Q: What is the target, and where does the binder sit?

A: The target is an acyl-CoA thioesterase from Alphaproteobacteria. The site is a beta strand and the helical surface beside it, where a 65-residue minibinder docks. All structures and binding outcomes discussed here come from computation, not measurement.

Q: Here is the target sequence: MRRNPVMARIDRQRLAAAPLPVVVEIPTRFDDLDTQGHVNNAAATVILQEGRVLFNRAAGLPAMMGRLRTMVASLTIEYVAEMHHPDPVEIGSGILAIGRTSFTIGQCARQNGTPAIFAQAVMVVADETGPVPIPDDLRAAFERLSIA

And here is the starting binder: MPPFRLAITFLSGNQLKELRFEFDGDKFYAVKDDGSLTEDGNEEYYNSLDDEEKKVYKRVLKEFQ

Folding the sequences together gives this model.
């Protein structure tokens, strides 16, 4: 059976099956709703980003970064169910892969226990000159937050 | 910053442990097993944590204070 090796596919079963290392619960907002009363796709990307910001802070990333920063190199999102207001969104996040200058965060957003969104973000660690190797202490922190 | 709840799952020895936190829009709290909130500096809560839990607890409070 031929796979599509050019496109990264999200392993939904992996992201849904185990408790992810960091889980945040974030309120939804009325202003995020589309004309049908569901959380719109653009707002969903902001919610996923909030999840990654809180994941990185929980990992201790700001204290380890100094002049370094992270940038999103790619984001893949699979919308599998509608989300509603006023229920909160639960975003689980964890590390899928760690490269030399990059790391990949996997995410699962749920409402009321039901997966609604799966995401995979490739992040690059950089300074003013461009991508740099991930520092050893940051690599160790990410290894501790890897998805089983 | 909007309010949120946070849970971190990690290994302490062979046991999977979880610490929970809540930001109410103003202050950041640890959440005890019974669901009650405790502020930074609660010595009784901190002393109830094992060594690995203490490390995670201090890291999270430092980042979110």
């Amino acid at each position: 059976m031929r796979r599509n090796p050019v496109m990264a596919r999200i392993d939904r079963q992996r992201l849904a099956a185990a408790p992810l290392p960091v889980v945040v619960e974030i309120p939804t907002r009325f202003d995020d709703l589309d004309t049908q009363g569901h959380v719109n796709n653009a707002a969903a990307t902001v919610i996923l980003q909030e999840g990654r910001v809180l994941f990185n802070r929980a990992a201790g990333l700001p204290a380890m970064m100094g002049r370094l920063r992270t940038m999103v190199a790619s984001l893949t999102i699979e919308y599998v169910a509608e989300m509603h207001h006023p229920d909160p969104v639960e975003i689980g996040s964890g590390i899928l892969a760690i490269g030399r200058t990059s790391f990949t965060i996997g995410q699962c957003a749920r409402q009321n226990g039901t997966p609604a969104i799966f995401a995979q973000a490739v992040m690059v660690v950089a300074d003013e000159t461009g991508p740099v190797p991930i520092p050893d202490d940051l690599r160790a922190a990410f290894e501790r937050l890897s998805i089983a | 910053m909007p309010p949120f709840r946070l849970a971190i799952t990690f290994l302490s020895g062979n046991q999977l442990k979880e610490l929970r936190f809540e930001f109410d829009g103003d202050k950041f709290y640890a959440v005890k097993d019974d669901g009650s909130l405790t502020e930074d500096g609660n010595e009784e809560y901190y002393n109830s944590l094992d060594d690995e839990e203490k490390k995670v607890y201090k890291r999270v409070l430092k980042e979110f204070q």

How do they fit together?

A: The binder's first strand pairs with the target's strand: binder Arg5, Ala7 and Thr9 form backbone hydrogen bonds with target Glu25, Val23 and Pro21, respectively. Arg5 also forms a salt bridge with Glu25. Binder Phe4, Leu6, Ile8 and Phe64 cover a hydrophobic patch around target Val24, Leu54 and Ala58. From the binder's second helix, Glu63 and Arg59 reach the region around target Gly60, with Arg59 close to another positive charge, target Arg144. This design is the baseline until a variant improves on it.

Q: What does R5H do in the binder's first strand?

A: It is predicted to be strongly deleterious. Arg5 lies against target Glu25 and pairs with its charge, whereas the histidine variant has no reliably modelled pose. Histidine is shorter and mostly uncharged, so it probably cannot sustain the salt bridge. Arg5 stays.

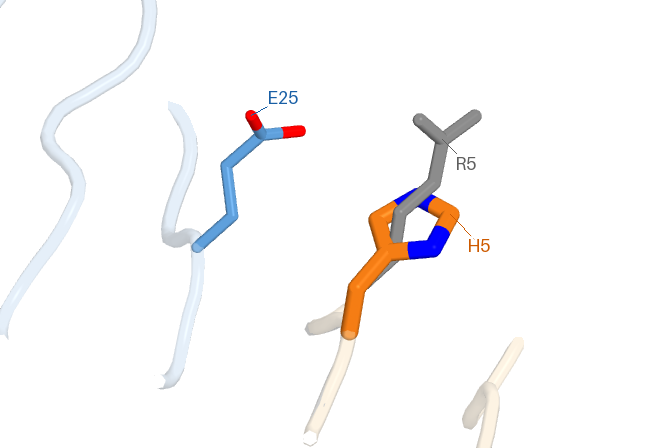
R5H is shown with the old side chain in gray, the new one in orange and target Glu25 in blue. Each close-up shows one of several predicted models, with close polar atoms joined by dashes; the text follows the consensus of the predictions, so the two can differ.

Q: And L11P, farther along that strand?

A: This mutation is computed to be favorable, and it joins the baseline. Leu11 has no stable contact with the target, but Pro11 rests against target Arg144. Binder Glu52 gains a salt bridge to that arginine, binder Arg59 is no longer close to it, and binder Ile8 meets target Val22. Proline restricts the backbone, which may settle the binder into this better arrangement of charges.

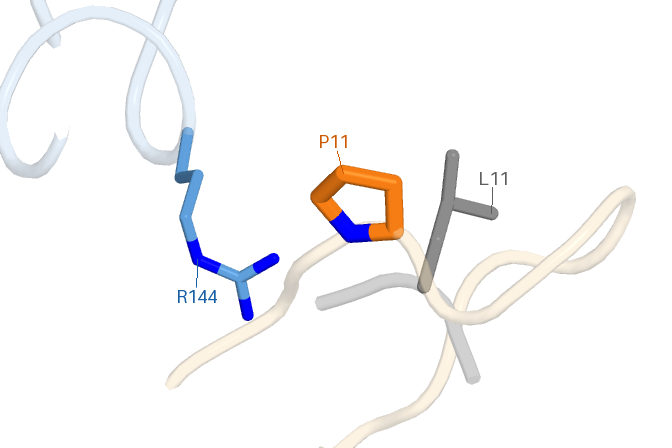
L11P is shown beside target Arg144.

Q: How does L6I fare?

A: It is expected to hurt, so Leu6 stays. Leucine contacts target Val24, while isoleucine touches both Val22 and Val24. The added contact does not explain the loss, though branching next to the backbone may suit this spot less well.

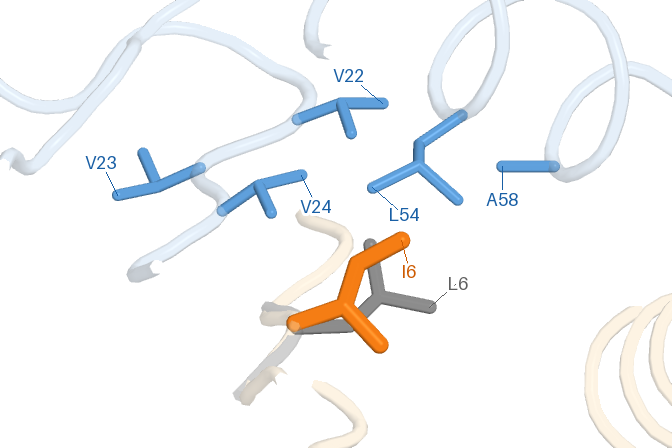
L6I is shown among target Val22, Val23, Val24, Leu54 and Ala58.

Q: What about A7S+V56I, in the first strand and second helix?

A: The pair is predicted to be neutral, and neither mutation is kept. Ser7 makes the same backbone hydrogen bond to target Val23 as alanine, and binder position 56 has no lasting target contact with either side chain. Binder Thr9 loses its packing against target Pro21, and binder Arg59 a hydrogen bond to the backbone of target Ala58, with no evident net cost.

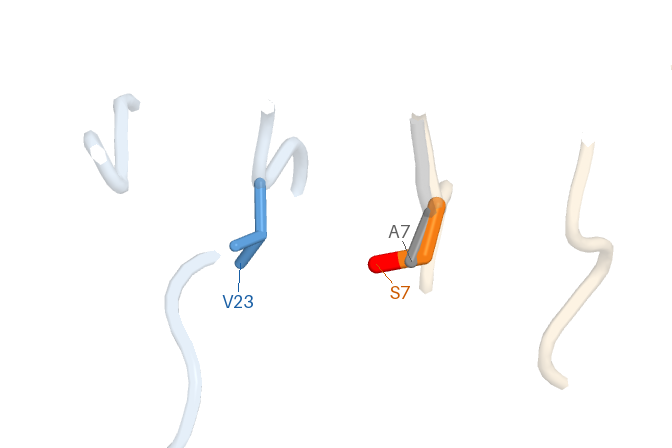
A7S is shown with target Val23.

Q: What happens with F10Y?

A: It is computed to be highly unfavorable and is dropped. Phe10, in the first strand, only grazes target Arg144, and Tyr10 holds no consistent contact. Binder Ile8 also loses target Val22, and binder Arg59 is again near Arg144. The added hydroxyl may act indirectly, disturbing how the binder folds or sits.

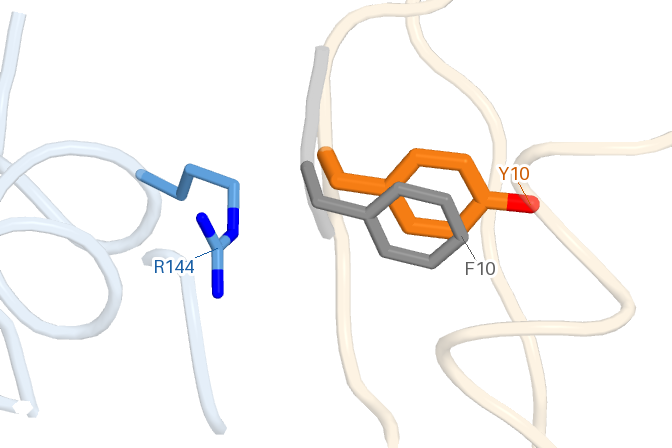
F10Y is shown next to target Arg144.

Q: And P3L, in the loop before the first strand?

A: That is predicted to be deleterious, so Pro3 remains. Both side chains just brush target Glu25, Ile26 and Pro27. However, binder Arg5 loses its packing against Glu25, as does binder Phe64 against target Ala58. The rigid proline may help position the start of the strand.

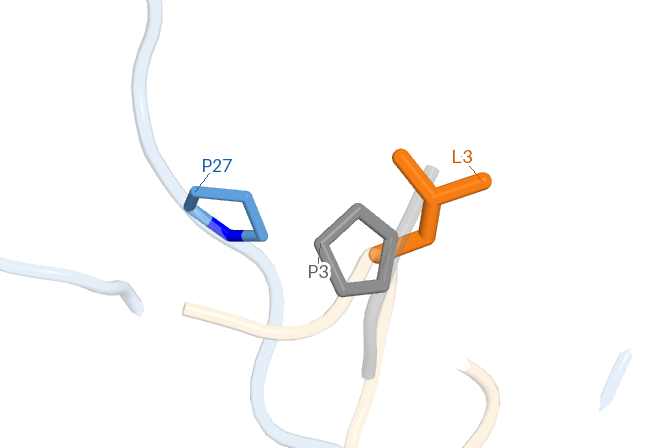
P3L is shown with target Pro27.

Q: What comes of R5E+T9D?

A: Together they are expected to hurt badly, and the baseline stands. The baseline has Arg5 paired with target Glu25 and Thr9 against target Pro21, but this variant cannot be placed with confidence. Glu5 would face a like charge, and Asp9 would bring a charge beside a nonpolar ring. Either could contribute, and this variant does not separate them.

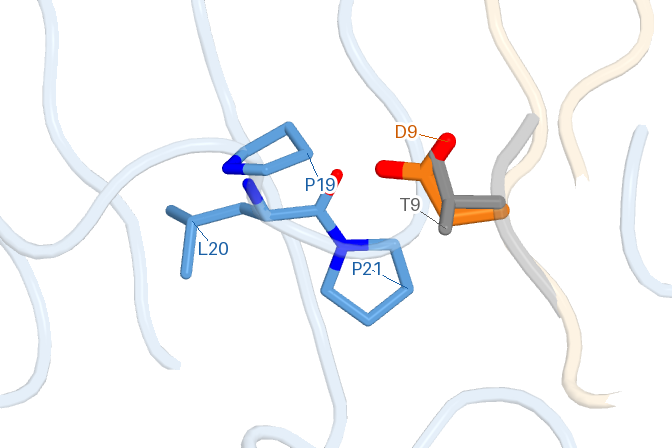
T9D is shown with target Pro19, Leu20 and Pro21, with the variant laid onto the earlier design's pose.

Q: What about R5V?

A: Valine here is computed to be very unfavorable. It keeps the backbone hydrogen bond to target Glu25 but gives up arginine's packing and salt bridge. Valine generally suits strands, so the result suggests that strand pairing alone is insufficient and the long, positive side chain matters. Arg5 is retained.

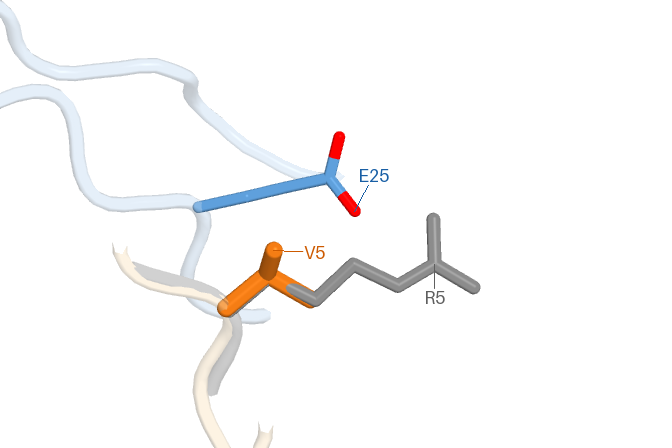
R5V is shown opposite target Glu25.

Q: How does L6F turn out?

A: It is predicted to be strongly deleterious and is not adopted. Leu6 fits against target Val24, while with phenylalanine no dependable binding pose emerges. The ring may be too bulky, although there are no new contacts to confirm that.

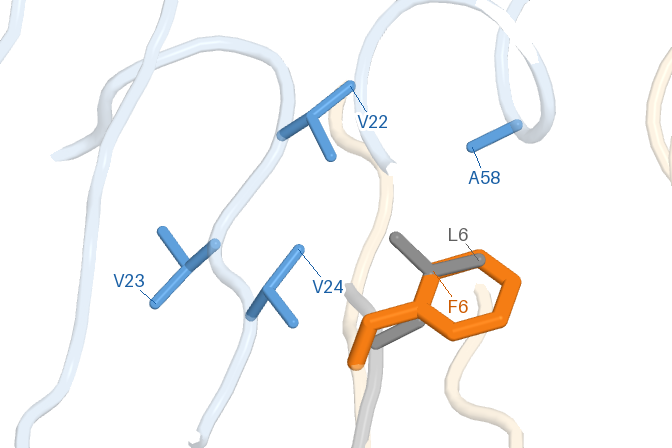
L6F is shown with target Val22, Val23, Val24 and Ala58.

Q: And L6Y?

A: This too is expected to hurt a great deal. Tyr6 reaches target Val22 and Ala58 as well as Val24. Yet binder Arg59 and Phe64 both lose their hold on Ala58, and Arg59 ends up near target Arg144. The ring seems to make its contacts at its neighbors' expense. Along with isoleucine and phenylalanine, this suggests a space suited to leucine's size and shape, and Leu6 stays.

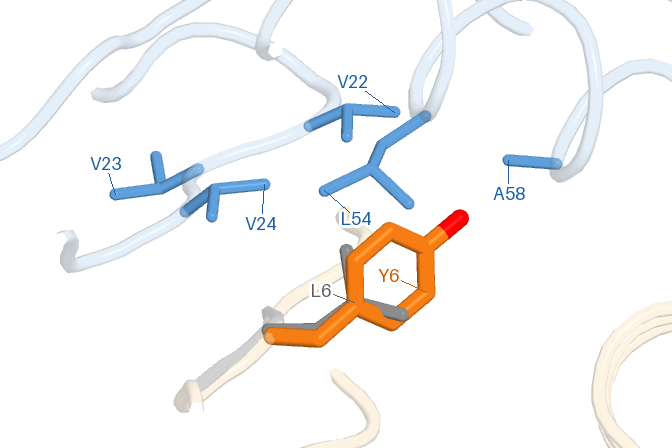
L6Y is shown among target Val22, Val23, Val24, Leu54 and Ala58.

Q: What does T9L do?

A: It is computed to be unfavorable, so Thr9 remains. Leucine preserves the backbone hydrogen bond and packing with target Pro21 and adds target Pro19, but binder Arg59 again approaches target Arg144. That repulsion, or the loss of threonine's preference for strands, may outweigh the extra contact.

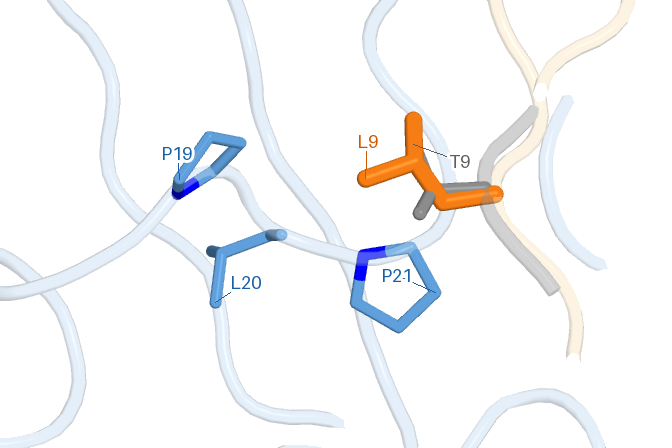
T9L is shown beside target Pro19, Leu20 and Pro21.

Q: What about A7S+L61M?

A: This pair is predicted to be beneficial, and both mutations enter the baseline. Ser7 keeps alanine's backbone bond to target Val23, and neither leucine nor methionine at binder position 61, in the second helix, steadily touches the target. Binder Leu6 gains contact with target Val22, perhaps through subtle repacking. A7S also appears in the neutral pair, but neither mutation is seen alone, so the credit cannot be assigned.

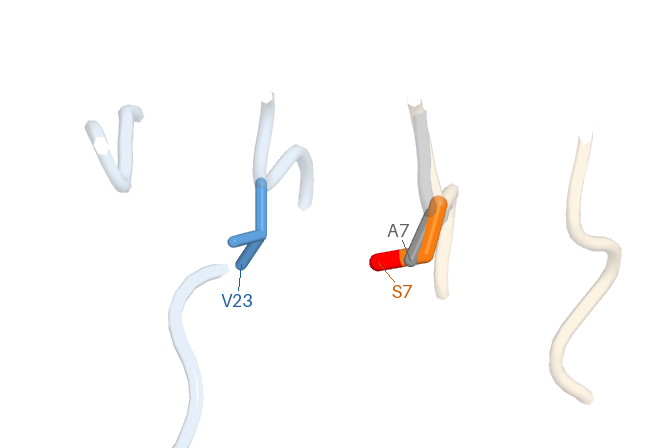
A7S is shown alongside target Val23.

Q: How does P2R fare in the opening loop?

A: It is expected to make little difference, and Pro2 stays. Proline only skims target Arg29. Arginine lies against target Ile26, Pro27 and Arg29, hydrogen-bonds to the Pro27 backbone, and forms salt bridges with target Asp32 and Glu50. Repulsion from Arg29 and the cost of ordering a flexible end may cancel those gains.

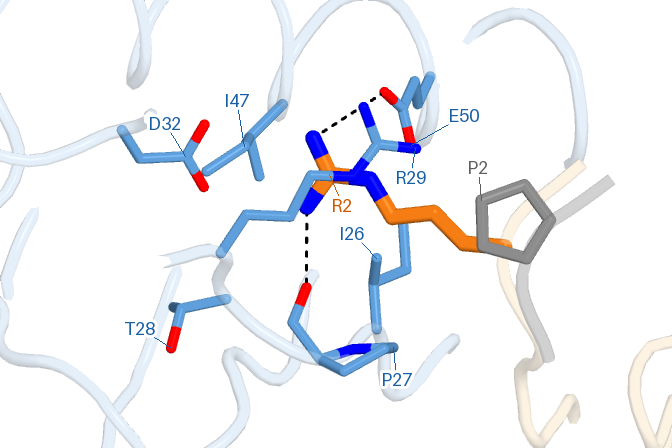
P2R is shown with target Ile26, Pro27, Thr28, Arg29, Asp32, Ile47 and Glu50.

Q: And E63F, in the second helix?

A: The swap is predicted to be deleterious and is left out. Glu63 sits against target Arg57, Gly60 and Pro62, with hydrogen bonds to Arg57 and to the backbone of target Ala63. Phenylalanine touches Arg57, Gly60 and Ala63 but makes neither bond. This part of the target appears to prefer a polar partner to a nonpolar ring.

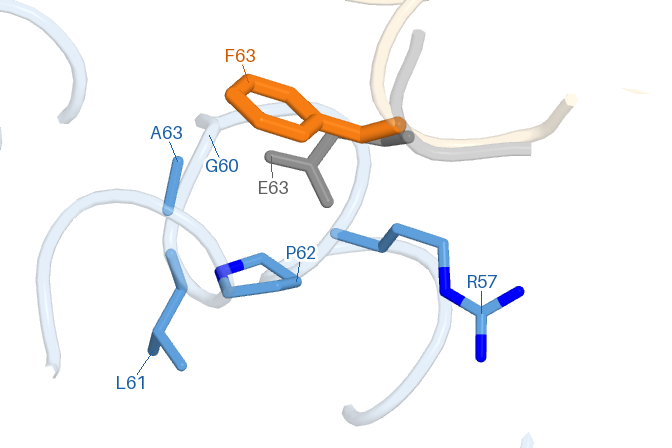
E63F is shown with target Arg57, Gly60, Leu61, Pro62 and Ala63.

Q: What is the effect of F4Y+P11L?

A: The combination is computed to be highly unfavorable, leaving the baseline unchanged. Phe4 contacts target Leu54, whereas Tyr4 lies along target Glu25, Ile26 and Pro27, with a backbone bond to Glu25. Leu11 loses proline's packing and backbone hydrogen bond with target Arg144. Binder Arg59 also nears Arg144, and binder Glu63 loses its bond to target Ala63. Undoing L11P plausibly costs something, but the tyrosine's share is unknown.

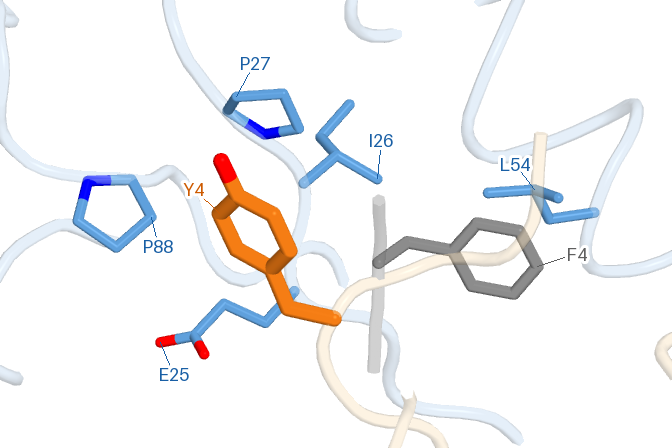
F4Y is shown with target Glu25, Ile26, Pro27, Leu54 and Pro88.

Q: What about L16K, in the second strand?

A: It is expected to help, and it becomes part of the baseline. Neither leucine nor lysine has a persistent target contact here, so the contacts do not explain the gain.

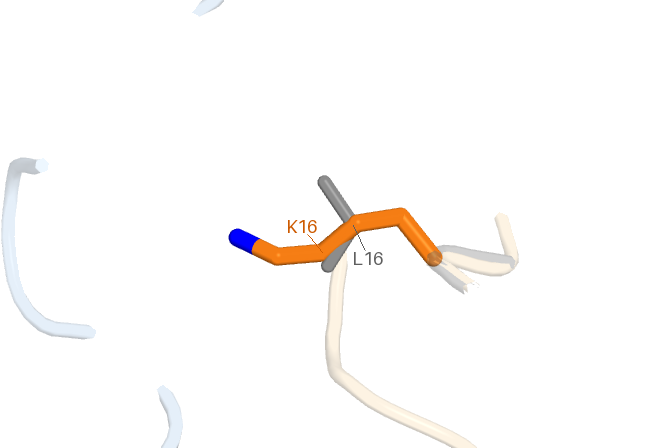
L16K is shown with no target residue close enough to be drawn.

Q: Which design comes out best overall?

A: The one carrying A7S+L11P+L16K+L61M. It is computed to be far more favorable than the start, and its interface is predicted with confidence.

Its sequence is: MPPFRLSITFPSGNQKKELRFEFDGDKFYAVKDDGSLTEDGNEEYYNSLDDEEKKVYKRVMKEFQ

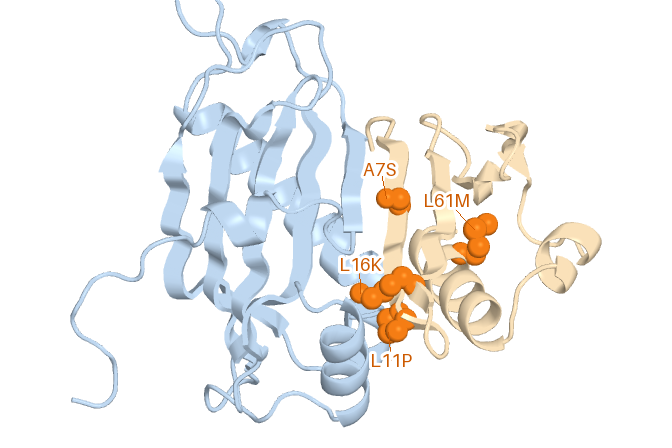
The whole final complex is shown with the target in pale blue, the binder in pale orange and the side chains that differ from the start as orange spheres.

Q: So what does this target want from a binder?

A: The predictions favor a strand paired with target Pro21, Val23 and Glu25. Along that binder strand, they favor arginine at position 5 to meet Glu25, leucine at 6 against target Val22 and Val24, and threonine at 9. Position 7 bonds through its backbone and accepts alanine or serine. Hydrophobic binder residues complete the patch: Phe4 and Phe64 on target Leu54, and Ile8 on target Val22 and Leu145.

At target Arg144, they favor binder Pro11 for packing and Glu52 for an opposite charge. Binder Arg59 is best placed bonding to the backbone of target Ala58 and Ala59, and binder Glu63 supplies hydrogen bonds to target Arg57 and Ala63.

They disfavor losing the positive charge at binder position 5, aromatic rings or isoleucine at 6, leucine at 3 or 9, tyrosine at 10 and phenylalanine at 63. Several poorer variants also bring binder Arg59 near target Arg144. Extra contacts alone do not reliably improve predicted binding, especially when they displace existing ones.